# Designing a nanobody against a CPCC domain protein

The target is a cysteine-rich CPCC domain-containing protein from Methylorubrum.

Target sequence: MDTDSSRADHSCPCCRCLTLDERGRFEIGPVCFWEDDGQDDRDADIVRGGPNRGLSLTEARRNYATCGAADPIDLPHVRPPTASER

Starting nanobody, numbered sequentially along the chain: EVQLVESGGGLVQPGGSLRLSCVGSGRPADFDILGWYRQAPGQEPEFLARIFEGSPPLYADSVKGRFTISRDLAKSTVYLQMDYLKPEDTAVYYCNAYYIEIGKRAWGQGTQVTVSS

Predicted complex (target, then binder):
């Protein structure tokens, strides 16, 4: 059994915390509340209009750096990363 | 343990309709955010619709006007009504739930929808 990397061993593209089990599977990260639609640096400026509404990944990253969530409306739902998630 | 079960898939002719159900059980039984997704073989998963109390339902452009998400709180069930189905809607359809209080998500096992004449 691989307990060191079996879960949450992928970085969320918004907050860079190790909160995802897989990339591109629409997981919601508990630290920033970004829903991982598979975007990365390559298409970060594109607004896909999916589960993240009108946010690009670029805008979500700026929001996280500024207020602590990918979208400020989700601030009541996020939490700080744990040591293992950093 | 939280579990989700999809049902309602099947074979339907182009132009037809199906209603999918996603039933939640376990602790907690109610969902905060529930989404419908689909994946065809060899394709990336595709977001379809989301329901989150306090917000209007959200739809992907590819299904807007044809698909409708709704919730029956008494039954802990979320529905996806699919109208005017096309062959390109053929896929396995999954529901996914996120439970804010516990910070966990759950996926269903999927239900096959095949649109073919």
């Amino acid at each position: 059994m691989d307990t060191d990397s079996s879960r949450a061993d992928h970085s969320c593209p918004c907050c860079r915390c190790l909160t995802l089990d897989e990339r591109g599977r629409f997981e919601i990260g508990p630290v920033c509340f970004w829903e991982d639609d598979g975007q990365d640096d390559r298409d970060a400026d594109i607004v896909r209009g999916g589960p993240n509404r009108g946010l690009s990944l670029t805008e979500a990253r700026r929001n996280y750096a500024t207020c602590g969530a990918a979208d400020p409306i989700d601030l009541p739902h996020v939490r700080p990363p744990t040591a293992s998630e950093r | 343990e939280v579990q989700l079960v999809e049902s309602g898939g099947g074979l339907v002719q182009p132009g037809g309709s199906l209603r999918l159900s996603c039933v939640g059980s376990g602790r907690p039984a109610d969902f905060d955010i529930l989404g419908w997704y689909r994946q065809a073989p060899g394709q990336e998963p595709e977001f379809l619709a989301r329901i989150f109390e306090g917000s209007p339902p959200l739809y992907a452009d590819s299904v807007k006007g044809r698909f409708t998400i709704s919730r029956d709180l008494a039954k802990s069930t979320v529905y996806l009504q699919m109208d005017y189905l096309k062959p390109e809607d053929t896929a396995v359809y999954y529901c996914n739930a996120y439970y804010i209080e516990i910070g966990k998500r759950a996926w269903g096992q999927g239900t096959q929808v095949t649109v073919s004449s």

All structures and outcomes here are computed, not measured, and may not reflect real binding.

## Mutant 1

Is Arg105 to Asn, in the nanobody's CDR3, predicted to improve on the starting sequence?

Result: Yes, an improvement. Arginine forms a salt bridge with target Glu27. Asparagine gives this up but still rests against Glu27 and hydrogen-bonds to the backbone of target Ile28, which may suit a short polar side chain. Nanobody Ile33 also gains contact with Ile28, and nanobody Lys104 bonds to target Ser6's backbone. This becomes the parent sequence.

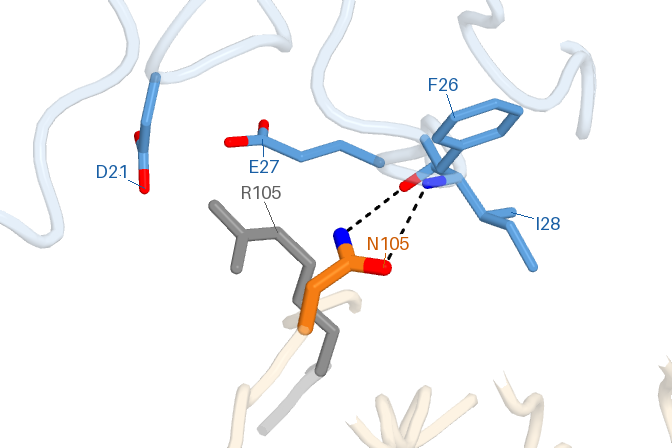
Arg105 to Asn near Glu27 and Ile28, with the old side chain gray, the new orange and target residues blue. Only one of the repeated predictions is pictured each time, with dashes for its possible hydrogen bonds; the discussion ignores those that don't recur across predictions.

## Mutant 2

Is predicted binding worse with Arg50 to Met and Leu58 to Phe (CDR2), plus Tyr98 to Leu and Asn105 to Gly (CDR3)?

Result: Yes, far worse. No reliable binding arrangement emerges. The swaps remove Arg50's salt bridge to target Glu35 and Tyr98's ring from target Ile28 and Phe33, but none can be blamed alone.

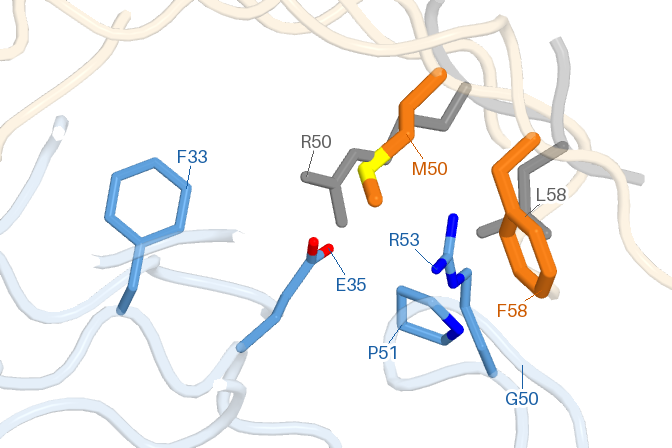
Leu58 to Phe and Arg50 to Met near target Glu35, Pro51 and Arg53.

## Mutant 3

Is Phe52 to Ile, in CDR2, bad news for predicted binding?

Result: Yes, it's bad news. Phenylalanine lies against target His77, whereas isoleucine makes no lasting contact, probably for lack of reach. Nanobody Ile100 also loses target Phe33.

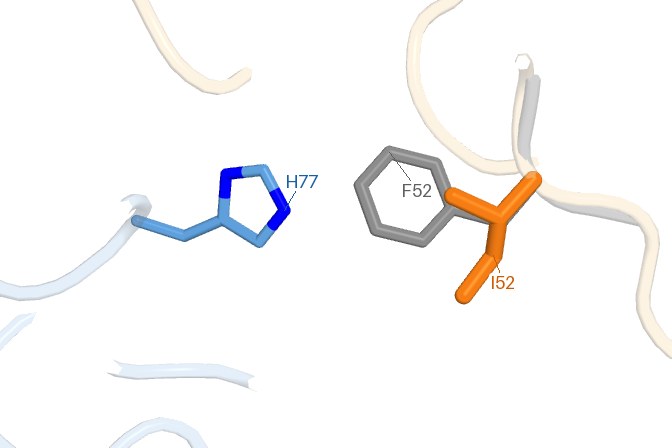
Phe52 to Ile beside target His77.

## Mutant 4

Does Ile100 to Asn, in CDR3, improve predicted recognition of the target?

Result: No, recognition worsens. Isoleucine nestles against target Phe33 and His77, while asparagine only grazes them. A small polar group seems a poor match for these rings.

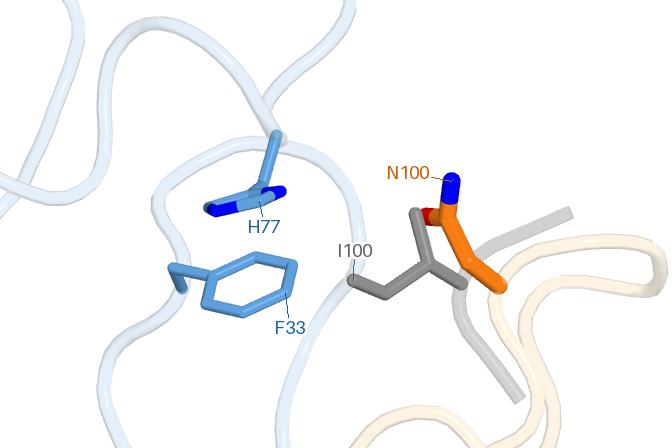
Ile100 to Asn beside target Phe33 and His77.

## Mutant 5

Do Phe52 to Leu, Leu58 to Gln, Tyr98 to Leu and Ile100 to Pro improve on the parent sequence in the prediction?

Result: No, they are a large step backward. The nanobody shifts. Leu52 touches target Phe33 and His77, and Gln58 trades leucine's contacts with target Pro51 and Arg53 for a bond to Pro51's backbone. But Leu98 and Pro100 hardly meet the target, and that lost nonpolar contact may outweigh the gains.

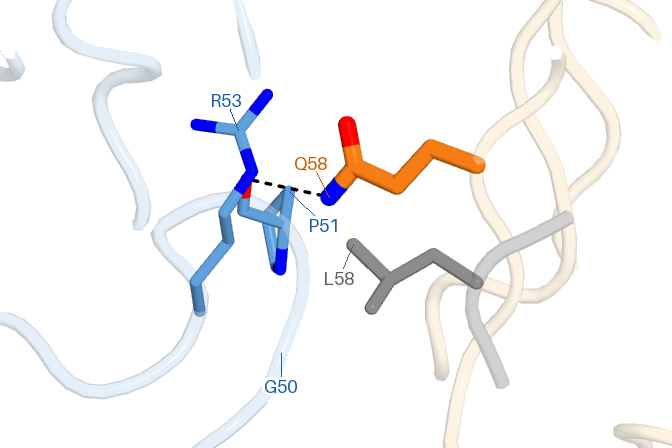
Leu58 to Gln near target Gly50, Pro51 and Arg53.

## Mutant 6

Is Tyr98 to Met expected to bind worse than the parent sequence?

Result: Yes, it is worse. Tyrosine spans target Ile28 and Phe33, but methionine meets only Ile28. Nanobody Ile100 loses target His77, and Asn105 loses its backbone bond, suggesting that the broad ring helps seat CDR3.

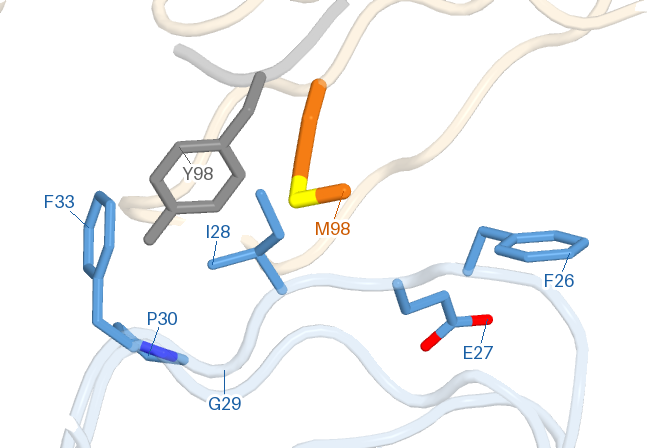
Tyr98 to Met near target Ile28 and Phe33.

## Mutant 7

Is Ile100 to Val bad news for modelled binding?

Result: Yes, it's bad news. Valine is nonpolar too, but one carbon smaller, and only brushes target Phe33 and His77. Size appears to matter here as well as chemistry.

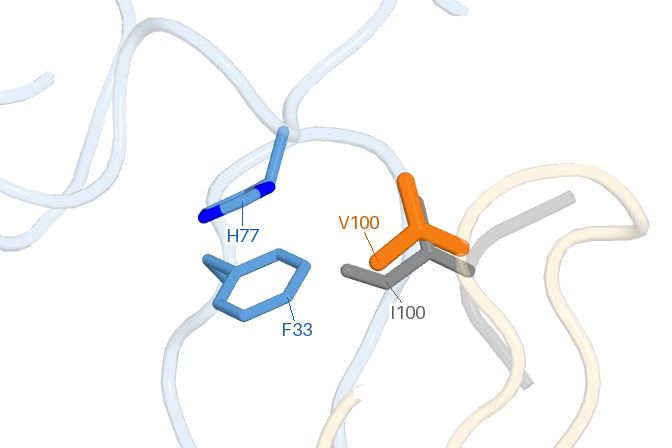
Ile100 to Val beside target Phe33 and His77.

## Mutant 8

Does predicted recognition improve with Ile33 to Ala (CDR1), Arg50 to Gly, Tyr98 to Asn and Lys104 to Ser (CDR3)?

Result: No, it worsens greatly. The nanobody shifts, Gly50 and Ser104 make no stable contacts, and Ala33 just skims target Ile28. Asn98 bonds to the backbone of target Phe26 and Ile28 but leaves target Phe33. Losing so much side-chain bulk together probably undermines the fit.

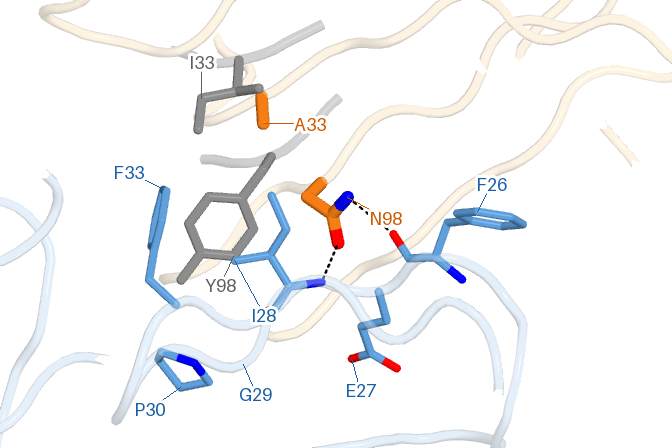
Tyr98 to Asn and Ile33 to Ala near target Phe26, Ile28 and Phe33.

## Mutant 9

Are Ile33 to Met, Arg50 to Tyr, Phe52 to Tyr and Tyr98 to Phe a predicted improvement?

Result: No, they are a large step backward. Met33 and Phe98 keep hold of target Ile28 and Phe33, and Tyr52 hydrogen-bonds to target Asp74 and His77. Tyr50 touches target Pro51 but cannot make the Glu35 salt bridge. That loss is a plausible contributor, though this mutant does not isolate it.

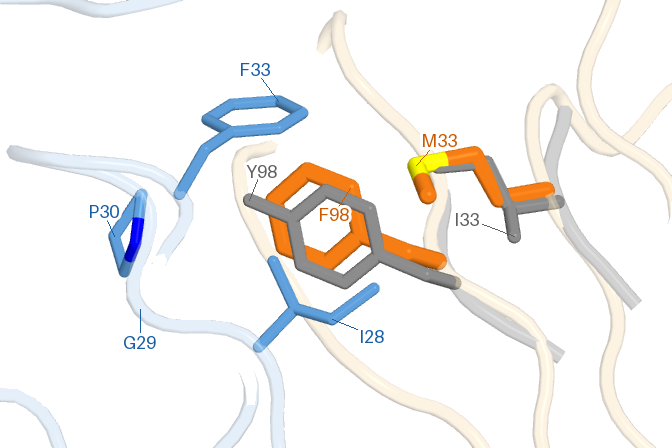
Tyr98 to Phe and Ile33 to Met near target Ile28, Pro30 and Phe33.

## Mutant 10

Is Arg50 to Tyr alone predicted to bind worse than the parent sequence?

Result: Yes, it is worse. Like arginine, tyrosine bonds to target Pro51's backbone, and it replaces a like-charge encounter with target Arg53 with a hydrogen bond. The missing salt bridge to target Glu35 apparently matters more.

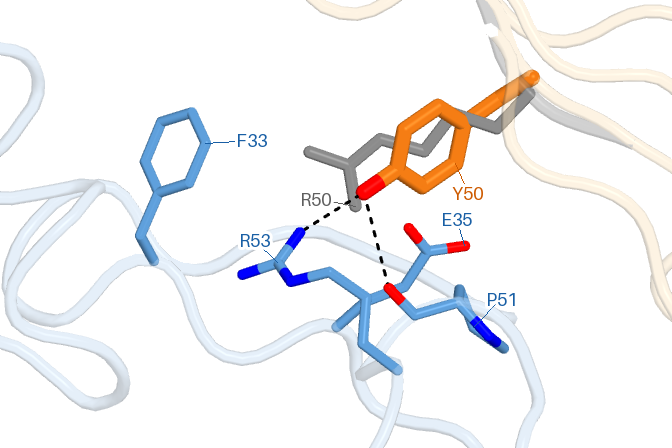
Arg50 to Tyr among target Glu35, Pro51 and Arg53.

## Mutant 11

Are Arg50 to Met, Tyr98 to Met, Lys104 to Gln and Asn105 to Met bad news for predicted binding?

Result: Yes, very bad news. The nanobody cannot be placed with confidence. Met98 is already unfavorable alone and Met50 has no charge to offer target Glu35, but each swap's share is unknown.

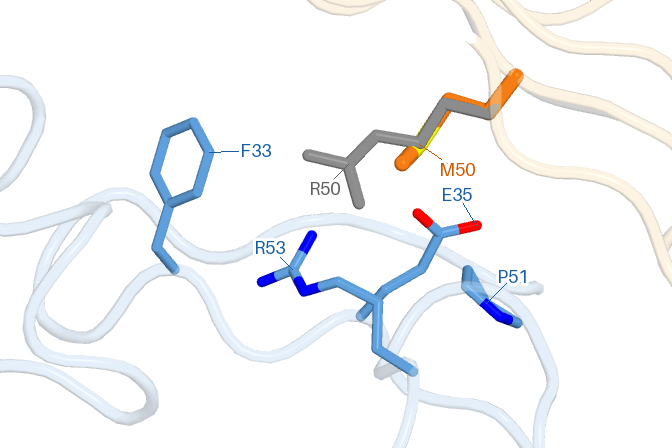
Arg50 to Met, overlaid on the parent's pose, near target Glu35, Pro51 and Arg53.

## Mutant 12

Does Asn105 to Tyr improve modelled recognition?

Result: No, recognition worsens sharply. Tyrosine keeps the contact with target Glu27 and the bond to target Ile28's backbone, and now leans on Ile28 too. Nanobody Pro45 loses target Phe26, and Lys104 loses target Ser6. The ring may be too bulky, but the contacts do not explain so large a drop.

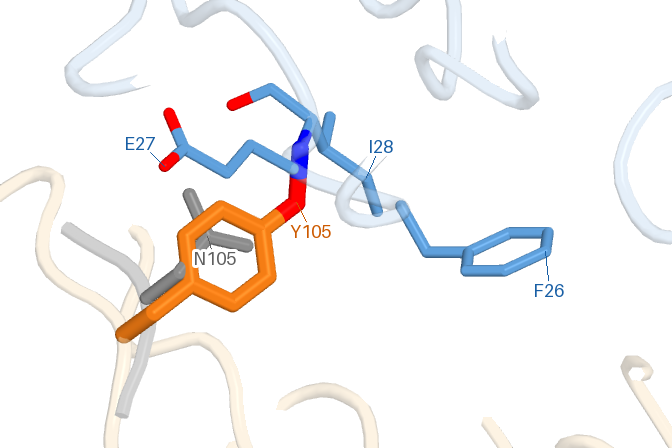
Asn105 to Tyr beside target Phe26, Glu27 and Ile28.

## Mutant 13

Are Phe52 to Tyr, Tyr98 to Val, Ile100 to Val and Gly103 to Ser (CDR3) expected to improve on the parent sequence?

Result: No, they are a large step backward. No dependable complex is predicted. Both valines shrink side chains that cover target Phe33, a possible cause that cannot be separated from the other swaps.

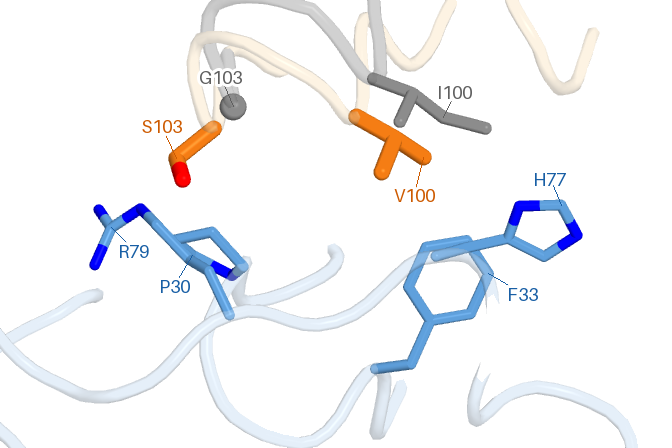
Ile100 to Val and Gly103 to Ser, overlaid on the parent's pose, near target Pro30, Phe33 and His77.

## Mutant 14

Is Gly103 to Phe worse in predicted binding?

Result: No, it is about equivalent. Glycine scarcely reaches target Pro30, while phenylalanine rests on Pro30 and Arg79. Nanobody Lys104 loses its bond to target Ser6. The added contact brings no clear benefit, so the parent sequence stays.

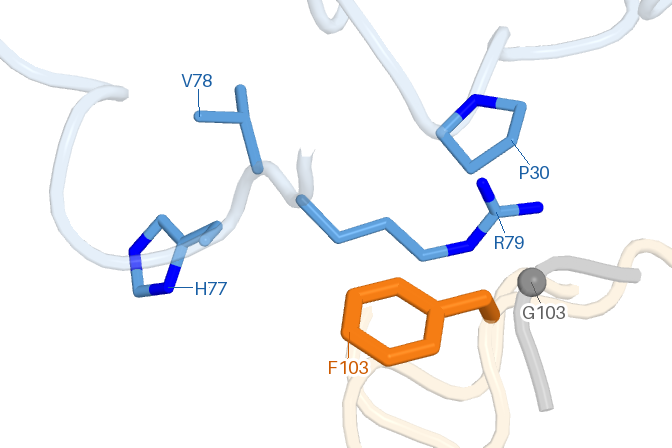
Gly103 to Phe near target Pro30 and Arg79.

## Mutant 15

Are Ile33 to Lys, Phe52 to Gln, Tyr98 to Ile and Asn105 to Met bad news for computed binding?

Result: Yes, very bad news. The binding arrangement becomes uncertain. Charged and polar groups replace side chains that cover target Ile28, Phe33 and His77, a likely mismatch, though no single swap can be held responsible.

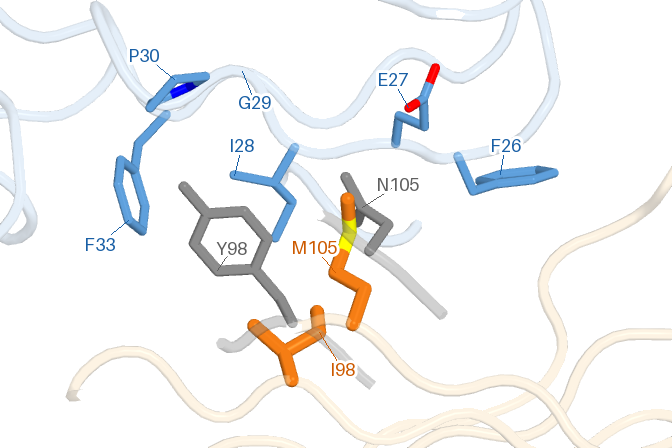
Asn105 to Met and Tyr98 to Ile near target Glu27, Ile28 and Phe33.

## Mutant 16

Does Ile100 to Tyr improve predicted recognition?

Result: No, recognition worsens. Tyrosine keeps both target Phe33 and His77 and adds a hydrogen bond to His77, but nanobody Phe52 loses its own contact with that histidine. The larger ring may crowd its neighbor out.

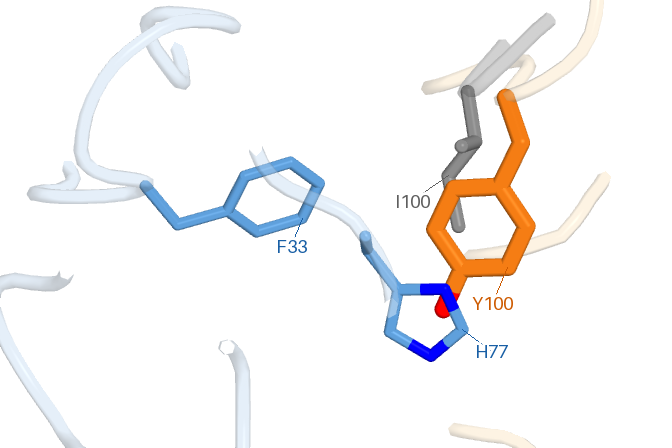
Ile100 to Tyr beside target Phe33 and His77.

## Mutant 17

Is Ile33 to Val, with the CDR2 swaps Phe52 to Met, Ser55 to Tyr and Pro57 to Leu, a predicted improvement?

Result: Yes, an improvement. Val33 keeps target Ile28 and Phe33, and Met52 touches both His77 and Phe33, although nanobody Ile100 loses the latter. Where serine had no lasting contact, Tyr55 lies against target Ile73 and His77, hydrogen-bonding to Ile73's backbone and to His77. Leu57, like proline, makes no steady contact. The wider hold on this helical region may explain the gain, but credit belongs to the set, and all four swaps are kept.

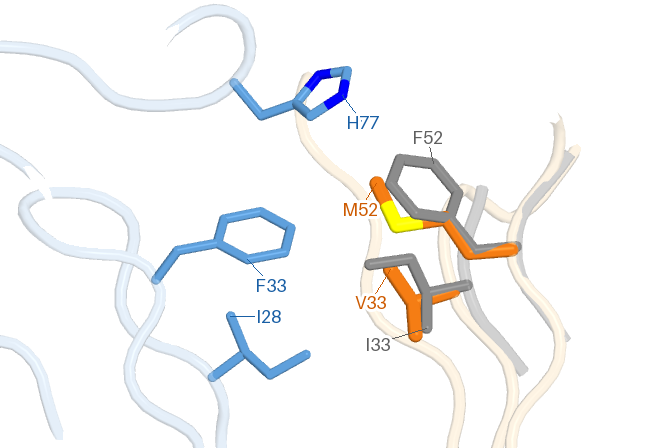
Ile33 to Val and Phe52 to Met near target Ile28, Phe33 and His77.

## What the predictions favor

Mutant 17, which also carries Arg105 to Asn, is the best design. It has a confidently modelled interface and is predicted to bind far better than the start.

Final sequence: EVQLVESGGGLVQPGGSLRLSCVGSGRPADFDVLGWYRQAPGQEPEFLARIMEGYPLLYADSVKGRFTISRDLAKSTVYLQMDYLKPEDTAVYYCNAYYIEIGKNAWGQGTQVTVSS

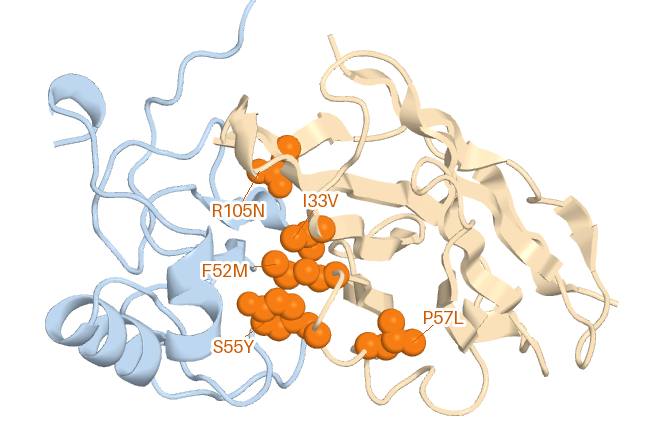
The final complex, with the target pale blue, the nanobody pale orange and side chains changed from the start as orange spheres.

The predictions favor nonpolar cover for target Ile28 and Phe33, supplied by nanobody Val33 and the ring of Tyr98. They favor a positive charge, Arg50, opposite target Glu35, and compact, polar Asn105 beside target Ile28's backbone. Around target Ile73 and His77, the preferred combination is long, nonpolar Met52, aromatic, hydrogen-bonding Tyr55 and medium-sized Ile100.

Framework residues Tyr37 and Phe47 cover target Phe26, Tyr37 also bonds to Glu35, and nanobody Leu58 rests on target Pro51 and Arg53. None of these three is tested alone.

The predictions argue against removing the charge at nanobody position 50, losing the ring at 98, placing isoleucine at 52 or tyrosine at 105, and replacing Ile100 with asparagine, valine or tyrosine. Extra contacts alone do not ensure better predicted binding, especially when they displace existing ones.